The starting design was a nanobody that lay with its CDR2 alongside a strand of the target, the preprotein translocase subunit SecB from Peptococcus.

Target: MAGIEFHNYHLNEISYIRNNNFDPSEGTITLDIKPSVDLKYNDKSKEDKALVNFDLILGSLEDPKAAFQVVLKMTAHFSYNKDESDGRSFEQYLLENATAILYSYMRPMVSDIIMRANEFPNYILPVLNVTALLEEGNKE

Starting nanobody: QVQLQESGGGLVQPGGSLRLSCAASGDTNKIKMMGWYRQSPGKQRELVATITPGGFAIHVYSVKGRFTISRENAKNAWYLQMNSLKPEDTGVYYCHAIKKSKNESWGQGTQVTVSS

A model of the two together, with the target as the first chain:
Amino acid sequence: MAGIEFHNYHLNEISYIRNNNFDPSEGTITLDIKPSVDLKYNDKSKEDKALVNFDLILGSLEDPKAAFQVVLKMTAHFSYNKDESDGRSFEQYLLENATAILYSYMRPMVSDIIMRANEFPNYILPVLNVTALLEEGNKE
Amino acid sequence: QVQLQESGGGLVQPGGSLRLSCAASGDTNKIKMMGWYRQSPGKQRELVATITPGGFAIHVYSVKGRFTISRENAKNAWYLQMNSLKPEDTGVYYCHAIKKSKNESWGQGTQVTVSS
């Protein structure tokens, strides 16, 4: 029994665009990774249900070091199991556990997209502390 | 077993530059991904950048345009060039490797302090 229950997700966007400004003489393909999360609760208590909008941008269409840009945007549905909570709030579960769950779906999707583009060897995104990256992004 | 040793940390003024180096020894032919993580006081250790032996690099967006990971496969080494340093970049920087077996290796860490 977990403090949150994952119901389902759907994709809002899945894209791969080759960067026409890419300069292959760079020798190394350099991509920036940027996750972002937006939470929408069904009520003011923030203790019942939530939508988690999780977006991942990998790479760039402007940076000559980036070979491509991948964008994944998803919406996922969660509910709070307060009786199974270990003292953590619904928001803590969403920012920490739900994002980890959703990122685990995104990793193979990104790998499949890159593989299907048929330009680069198979690549799987590293395991990330998504919560830490979101904290850094929120400072902007 | 893979052993990792960082070097190149230190005290630097804001806007300055540092270059971190990681030297790997042991079963280095099994390394599949190399990286740099950092930990500020009171915070979780966080990814800064990774690179594969084939030269496929990822950086977190907060260091975009300022930090660059690179590797030198012949020396079993990888580097983090840090430019335009800010006080918020202060922390302990750890080099990291993932082996073919998915086991991880970590360095002991090198301190980077960005202060006037």
């Amino acid at each position: 029994m977990a403090g949150i229950e994952f119901h389902n997700y759907h994709l809002n966007e899945i894209s791969y665009i080759r960067n026409n400004n890419f300069d292959p003489s760079e020798g190394t393909i350099t991509l920036d990774i940027k996750p972002s999360v937006d939470l929408k609760y069904n009520d003011k208590s923030k203790e019942d249900k939530a939508l988690v909008n999780f977006d991942l941008i990998l790479g760039s269409l402007e940076d000559p070091k980036a070979a491509f840009q991948v964008v994944l945007k998803m919406t996922a549905h969660f509910s709070y199991n307060k009786d199974e909570s270990d003292g953590r709030s619904f928001e803590q579960y969403l920012l920490e556990n739900a994002t980890a769950i959703l990122y685990s779906y995104m990793r193979p999707m990104v790998s499949d997209i890159i593989m299907r583009a048929n330009e680069f060897p198979n690549y799987i995104l590293p395991v990330l502390n998504v919560t830490a990256l979101l904290e850094e992004g929120n400072k902007e | 077993q893979v052993q990792l040793q960082e070097s190149g940390g230190g005290l630097v003024q804001p806007g300055g530059s540092l270059r971190l180096s990681c030297a790997a020894s042991g079963d280095t032919n099994k390394i599949k991904m190399m990286g740099w993580y950092r930990q500020s006081p009171g915070k979780q250790r966080e990814l800064v950048a990774t690179i594969t032996p084939g030269g496929f690099a990822i950086h977190v967006y907060s260091v975009k345009g300022r930090f660059t990971i690179s590797r030198e496969n012949a020396k079993n080494a990888w580097y983090l060039q840090m430019n335009s340093l800010k006080p918020e970049d202060t922390g302990v920087y750890y080099c990291h490797a993932i082996k073919k077996s998915k086991n991880e290796s970590w360095g002991q860490g090198t301190q980077v302090t960005v202060s006037s």

Numbering runs sequentially along each chain, not by an antibody scheme. The binder's G55, A57, H59 and Y61 formed backbone hydrogen bonds with the target's I29, L31 and I33. Between them, its F56 and I58 rested on a hydrophobic patch around the target's Y123, while nearby framework residues reached the target's L128, L133 and E136.

Every structure and binding outcome here was computed, not measured.

## Trial 1

We begin with G to D at position 54, a CDR2 residue with no steady hold on the target. The replacement was predicted to make the nanobody bind better, and it became part of the working design. D54 only grazed the target's P121, too little to explain the gain, though replacing glycine may have steadied the loop.

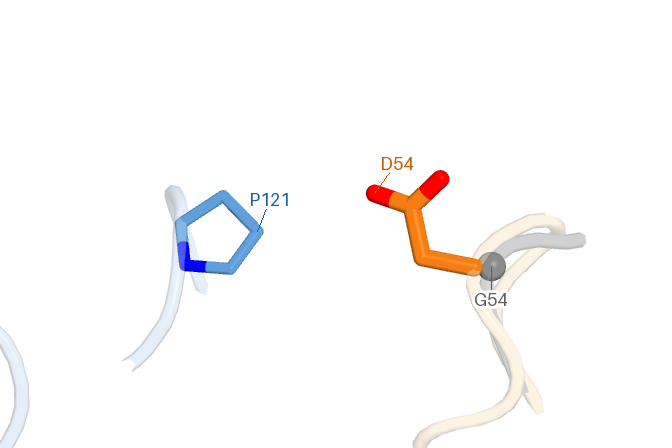
G to D at position 54 near the target's P121, with the old side chain gray, the new one orange and target residues blue. Throughout, dashed lines are the polar contacts of just the one model drawn; only those that persist from model to model count as bonds in the text.

## Trial 2

Next came F to V at position 56 with I to L at position 58. F56 had touched the target's L31, F68, F120 and Y123, and I58 the target's I33, L58 and Y123. Predicted affinity fell relative to the working design. V56 reached only the target's P121 and Y123, and the new leucine lost the target's L58, suggesting that the pair left the patch underfilled.

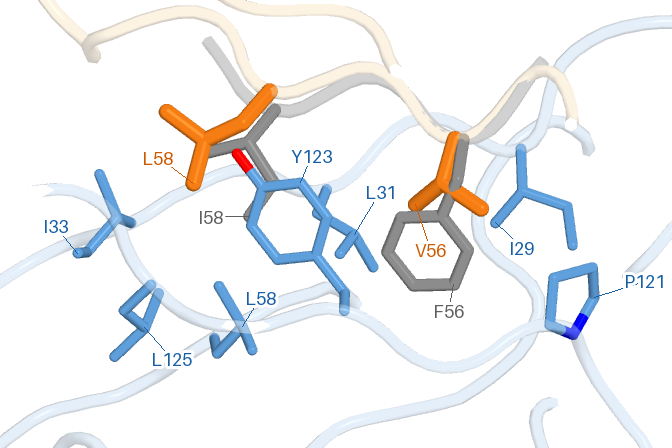
F to V at position 56 and I to L at position 58, with target residues including L31, I33 and Y123.

## Trial 3

G to N at position 55, whose backbone bonded to the target's I29, accompanied I to Q at position 58, on the hydrophobic patch. Judged against the working design, the pair greatly diminished predicted binding. No reliable pose emerged. A polar amide among hydrophobic side chains could be costly, but neither replacement was isolated here.

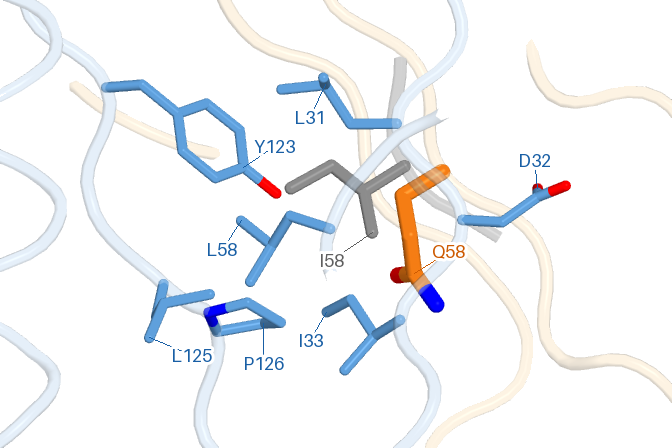
I to Q at position 58, with target residues including I33, L58 and Y123.

## Trial 4

I to Q at position 58 was then paired with H to F at position 59, where the backbone bonded to the target's L31 and I33. For modelled binding, this was very harmful, and the nanobody's placement was again uncertain. Suspicion fell on the shared glutamine, though it was never tried alone.

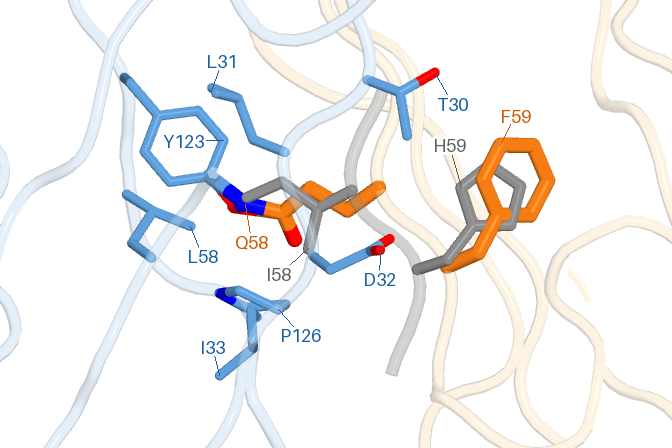
I to Q at position 58 and H to F at position 59, with target residues including T30, L31 and I33.

## Trial 5

A57 made backbone bonds to the target's I29 and L31. With A to H at position 57, the nanobody was predicted to rank far below the working design. It had no dependable pose, perhaps because a bulky ring hindered the close approach of the two backbones.

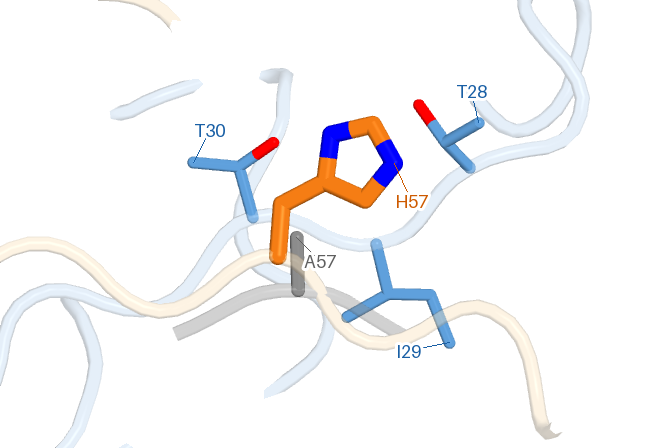
A to H at position 57 beside the target's T28, I29 and T30.

## Trial 6

F to I at position 56 removed the ring that met the target's L31, F68, F120 and Y123, while K to L at position 102 altered a CDR3 residue without steady contacts. Together they were predicted to make the nanobody bind far worse. I56 touched only the target's P121 and Y123, and L102 found no lasting partner. Lost packing may have mattered, but the two effects could not be separated.

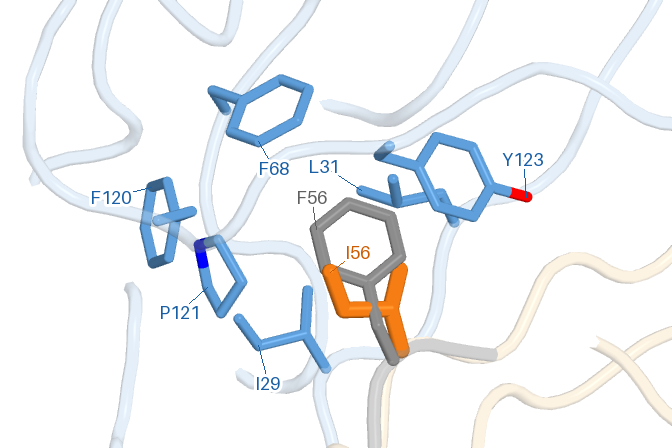
F to I at position 56, with target residues including L31, F68, F120 and Y123.

## Trial 7

I to F at position 58 changed the side chain lying against the target's I33, L58 and Y123. Computed affinity dropped steeply, and no convincing pose remained. Phenylalanine is hydrophobic too, so its rigid bulk was the likelier problem.

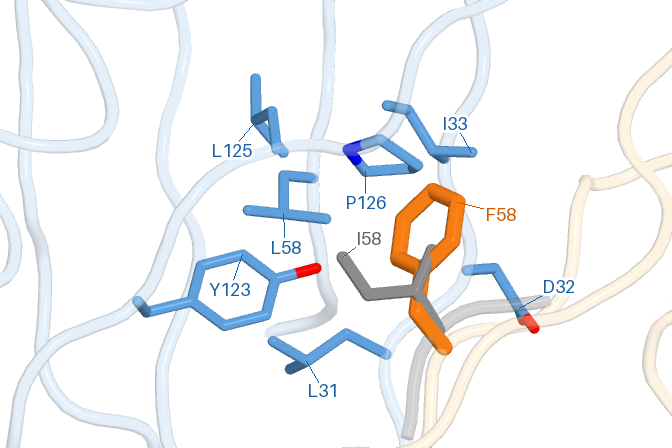
I to F at position 58, laid onto the earlier pose, with target residues including I33, L58 and Y123.

## Trial 8

H to Y at position 59 altered a residue paired through its backbone with the target's L31 and I33. Against the working design, it conferred much weaker predicted binding. The complex could not be placed with confidence, so contacts offered no explanation.

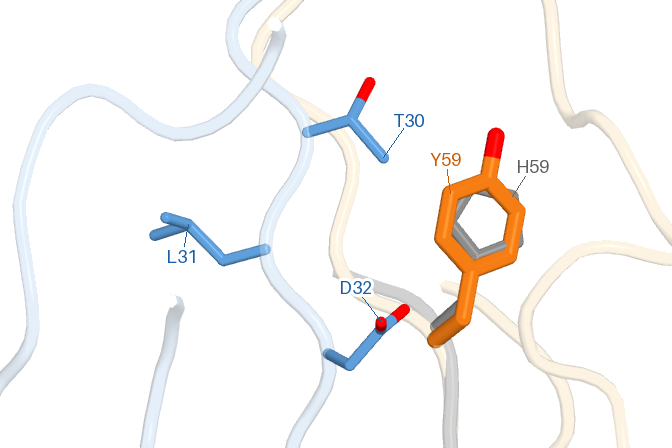
H to Y at position 59, laid onto the earlier pose, beside the target's T30, L31 and D32.

## Trial 9

T to K at position 52 lengthened a side chain that had leaned on the target's Y123. For predicted binding it was about neutral, and T52 stayed. The nanobody adopted a different pose, with K52 brushing the target's E96, so this said little about lysine in the original site.

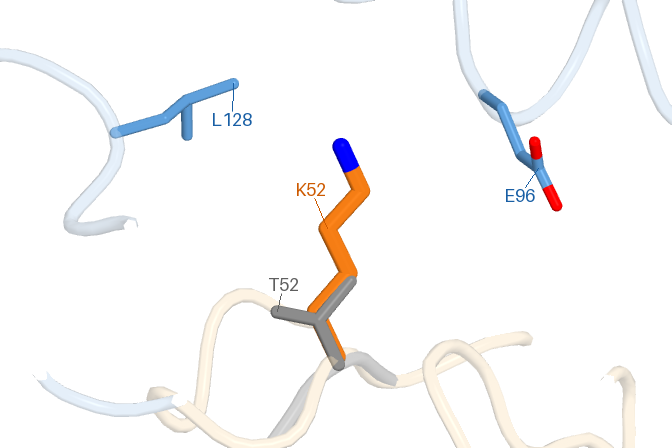
T to K at position 52, with the old binder laid onto the new pose, near the target's E96 and L128.

## Trial 10

D54 had lightly touched the target's P121. With D to E at position 54, the nanobody was expected to rank alongside the working design, which kept D54. E54 made no steady contact, suggesting that the light touch mattered little.

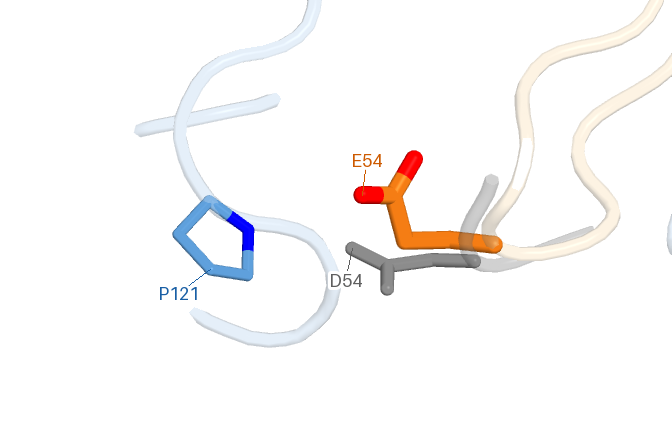
D to E at position 54 near the target's P121.

## Trial 11

F to I at position 56 was combined with I to L at position 58, replacing both residues that covered the target's patch of L31, I33, L58, F68, F120 and Y123. The pair was predicted to make the nanobody bind better, and both were carried forward. I56 met the target's I29, P121 and Y123, while the binder's L58 met L31, I33, L125 and P126.

This variant differed from that of trial 2 only by isoleucine instead of valine, so one extra carbon mattered. Since I56 had fared poorly in trial 6, its benefit may have depended on the neighboring leucine.

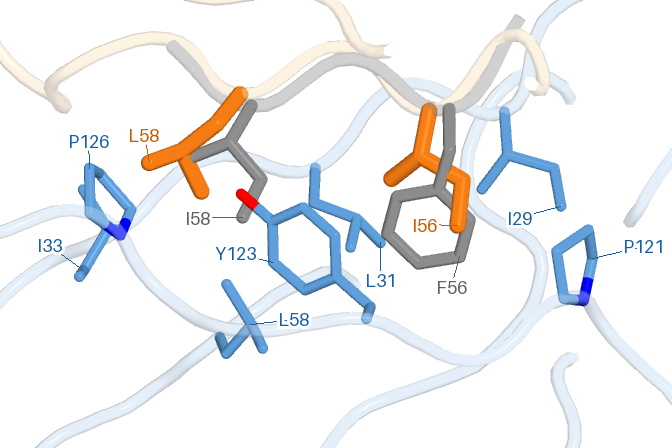
F to I at position 56 and I to L at position 58, with target residues including I29, L31, I33, Y123 and P126.

## Trial 12

H to Y at position 59, on the stretch bonded to the target's L31 and I33, was tried in the updated working design. Predicted affinity fell sharply, again without a trustworthy pose. Repacking the neighbors had evidently not made tyrosine acceptable.

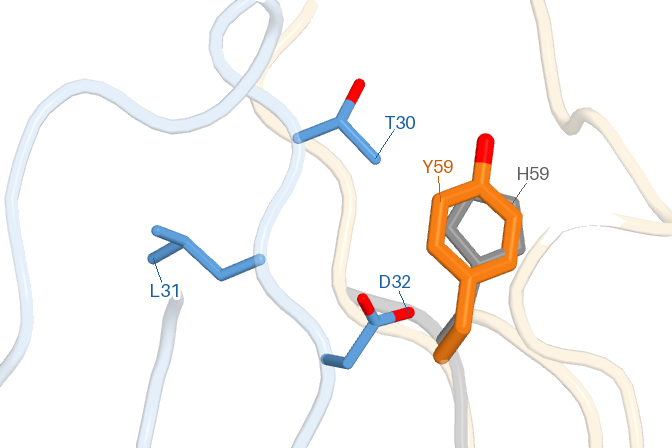
H to Y at position 59, laid onto the earlier pose, beside the target's T30, L31 and D32.

## Trial 13

T to Y at position 50 came with G to A at position 55. T50 had touched the target's P126, and G55 had bonded to its I29. Judged against the working design, modelled binding was greatly diminished.

Both contacts survived, and the binder's Y37 gained a hydrogen bond to the backbone of the target's V127. But the binder's L58 traded the target's L31, L125 and P126 for Y123. That shift may explain the loss, though neither replacement could be singled out.

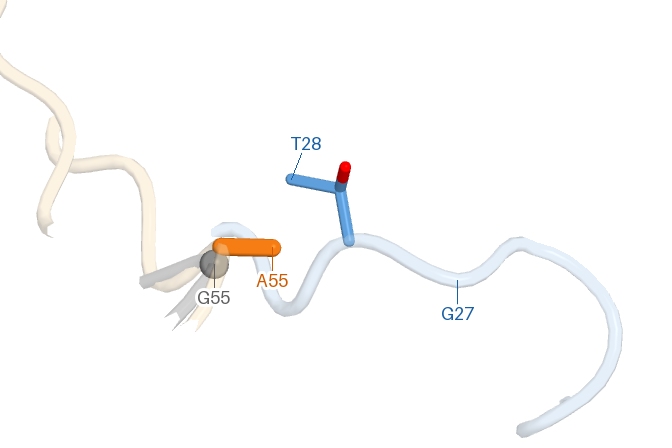
G to A at position 55 near the target's G27 and T28.

## Trial 14

G to N at position 55 now came alone, at the residue bonded to the target's I29. For predicted binding it was beneficial, and it joined the working design. N55 kept the backbone bond and added packing against the target's T28, which may have outweighed a lost salt bridge between the binder's K64 and the target's D32. In hindsight, this pointed toward glutamine as the trouble in trial 3.

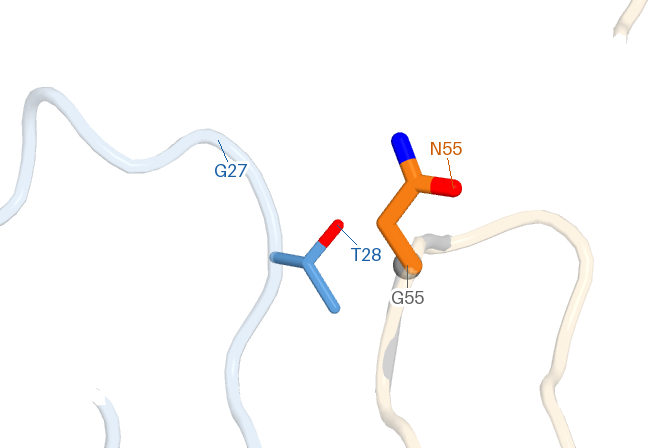
G to N at position 55 near the target's G27 and T28.

## Trial 15

A to F at position 57 was paired with L to F at position 58. A57 had bonded to the target's I29 and L31, and the leucine had touched L31, I33, L125 and P126. With both rings, the nanobody was predicted to rank far below the working design, and no credible pose was found. Crowding was plausible at either position, given trials 5 and 7.

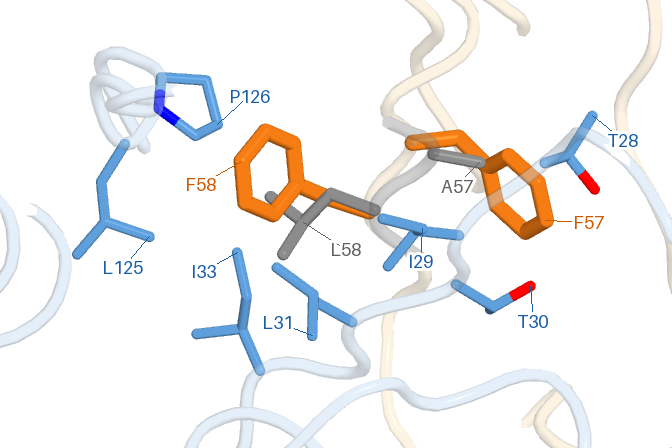
A to F at position 57 and L to F at position 58, with target residues including I29, L31, I33 and P126.

## Trial 16

L to M at position 58 changed the side chain nestled among the target's L31, I33, L125 and P126. It was predicted to make the nanobody bind worse. M58 lost the target's L125, and the binder's H59 exchanged its backbone bond to L31 for one to D32. Contacts at N55 and I56 shifted too, suggesting that flexible, unbranched methionine seated the strand less well.

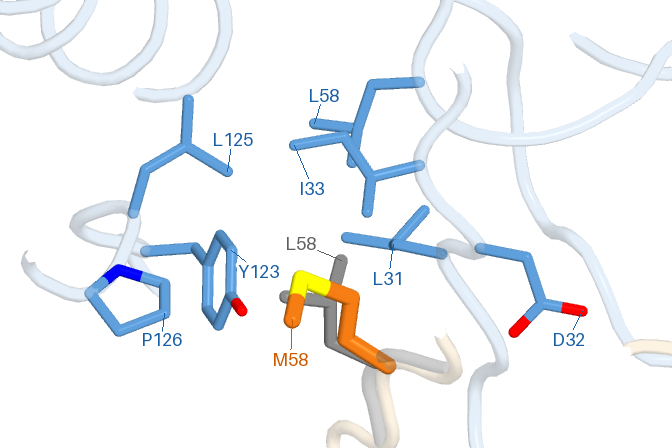
L to M at position 58, with target residues including L31, I33, L125 and P126.

## Trial 17

H to F at position 59 tested the residue bonded to the target's L31 and I33. Predicted affinity stayed about level, and H59 was retained. F59 preserved both bonds and touched the target's T30. Ring size alone therefore seemed not to explain the tyrosine results. The hydroxyl might, although tyrosine was tried in earlier designs.

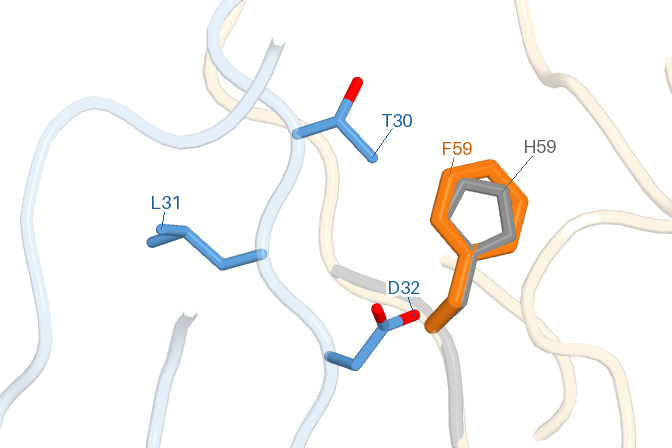
H to F at position 59 beside the target's T30, L31 and D32.

## What the predictions favored

The best design was the one from trial 14, carrying D54, N55, I56 and L58. It was predicted to bind far better than the start, with a confidently modelled interface.

Final nanobody: QVQLQESGGGLVQPGGSLRLSCAASGDTNKIKMMGWYRQSPGKQRELVATITPDNIALHVYSVKGRFTISRENAKNAWYLQMNSLKPEDTGVYYCHAIKKSKNESWGQGTQVTVSS

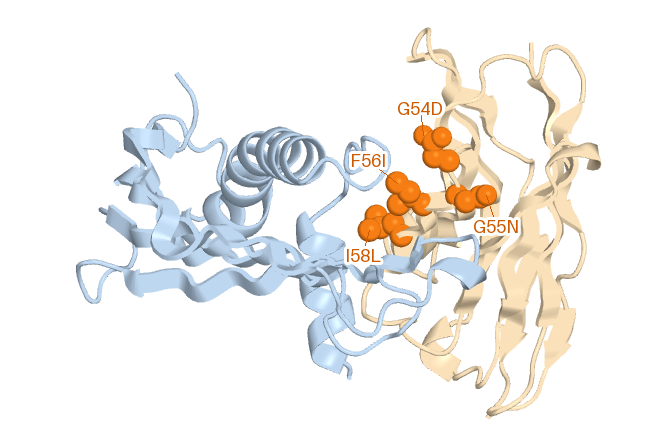
The final complex, with the target pale blue, the binder pale orange and side chains that differ from the start as orange spheres.

The predictions favored a binder whose positions 55, 57, 59 and 61 paired backbone to backbone with the target's I29, L31 and I33. Along that stretch they preferred asparagine at 55, small alanine at 57, and histidine or phenylalanine at 59. For the hydrophobic patch, they favored branched aliphatic side chains, with I56 and L58 working as a pair. At 54, either acidic residue served. Framework contacts, including the binder's R38 and S62 with the target's E136, extended the interface but went untested.

The predictions argued against bulky rings at 57 or 58, methionine and probably glutamine at 58, valine at 56 beside the binder's L58, and tyrosine at 59.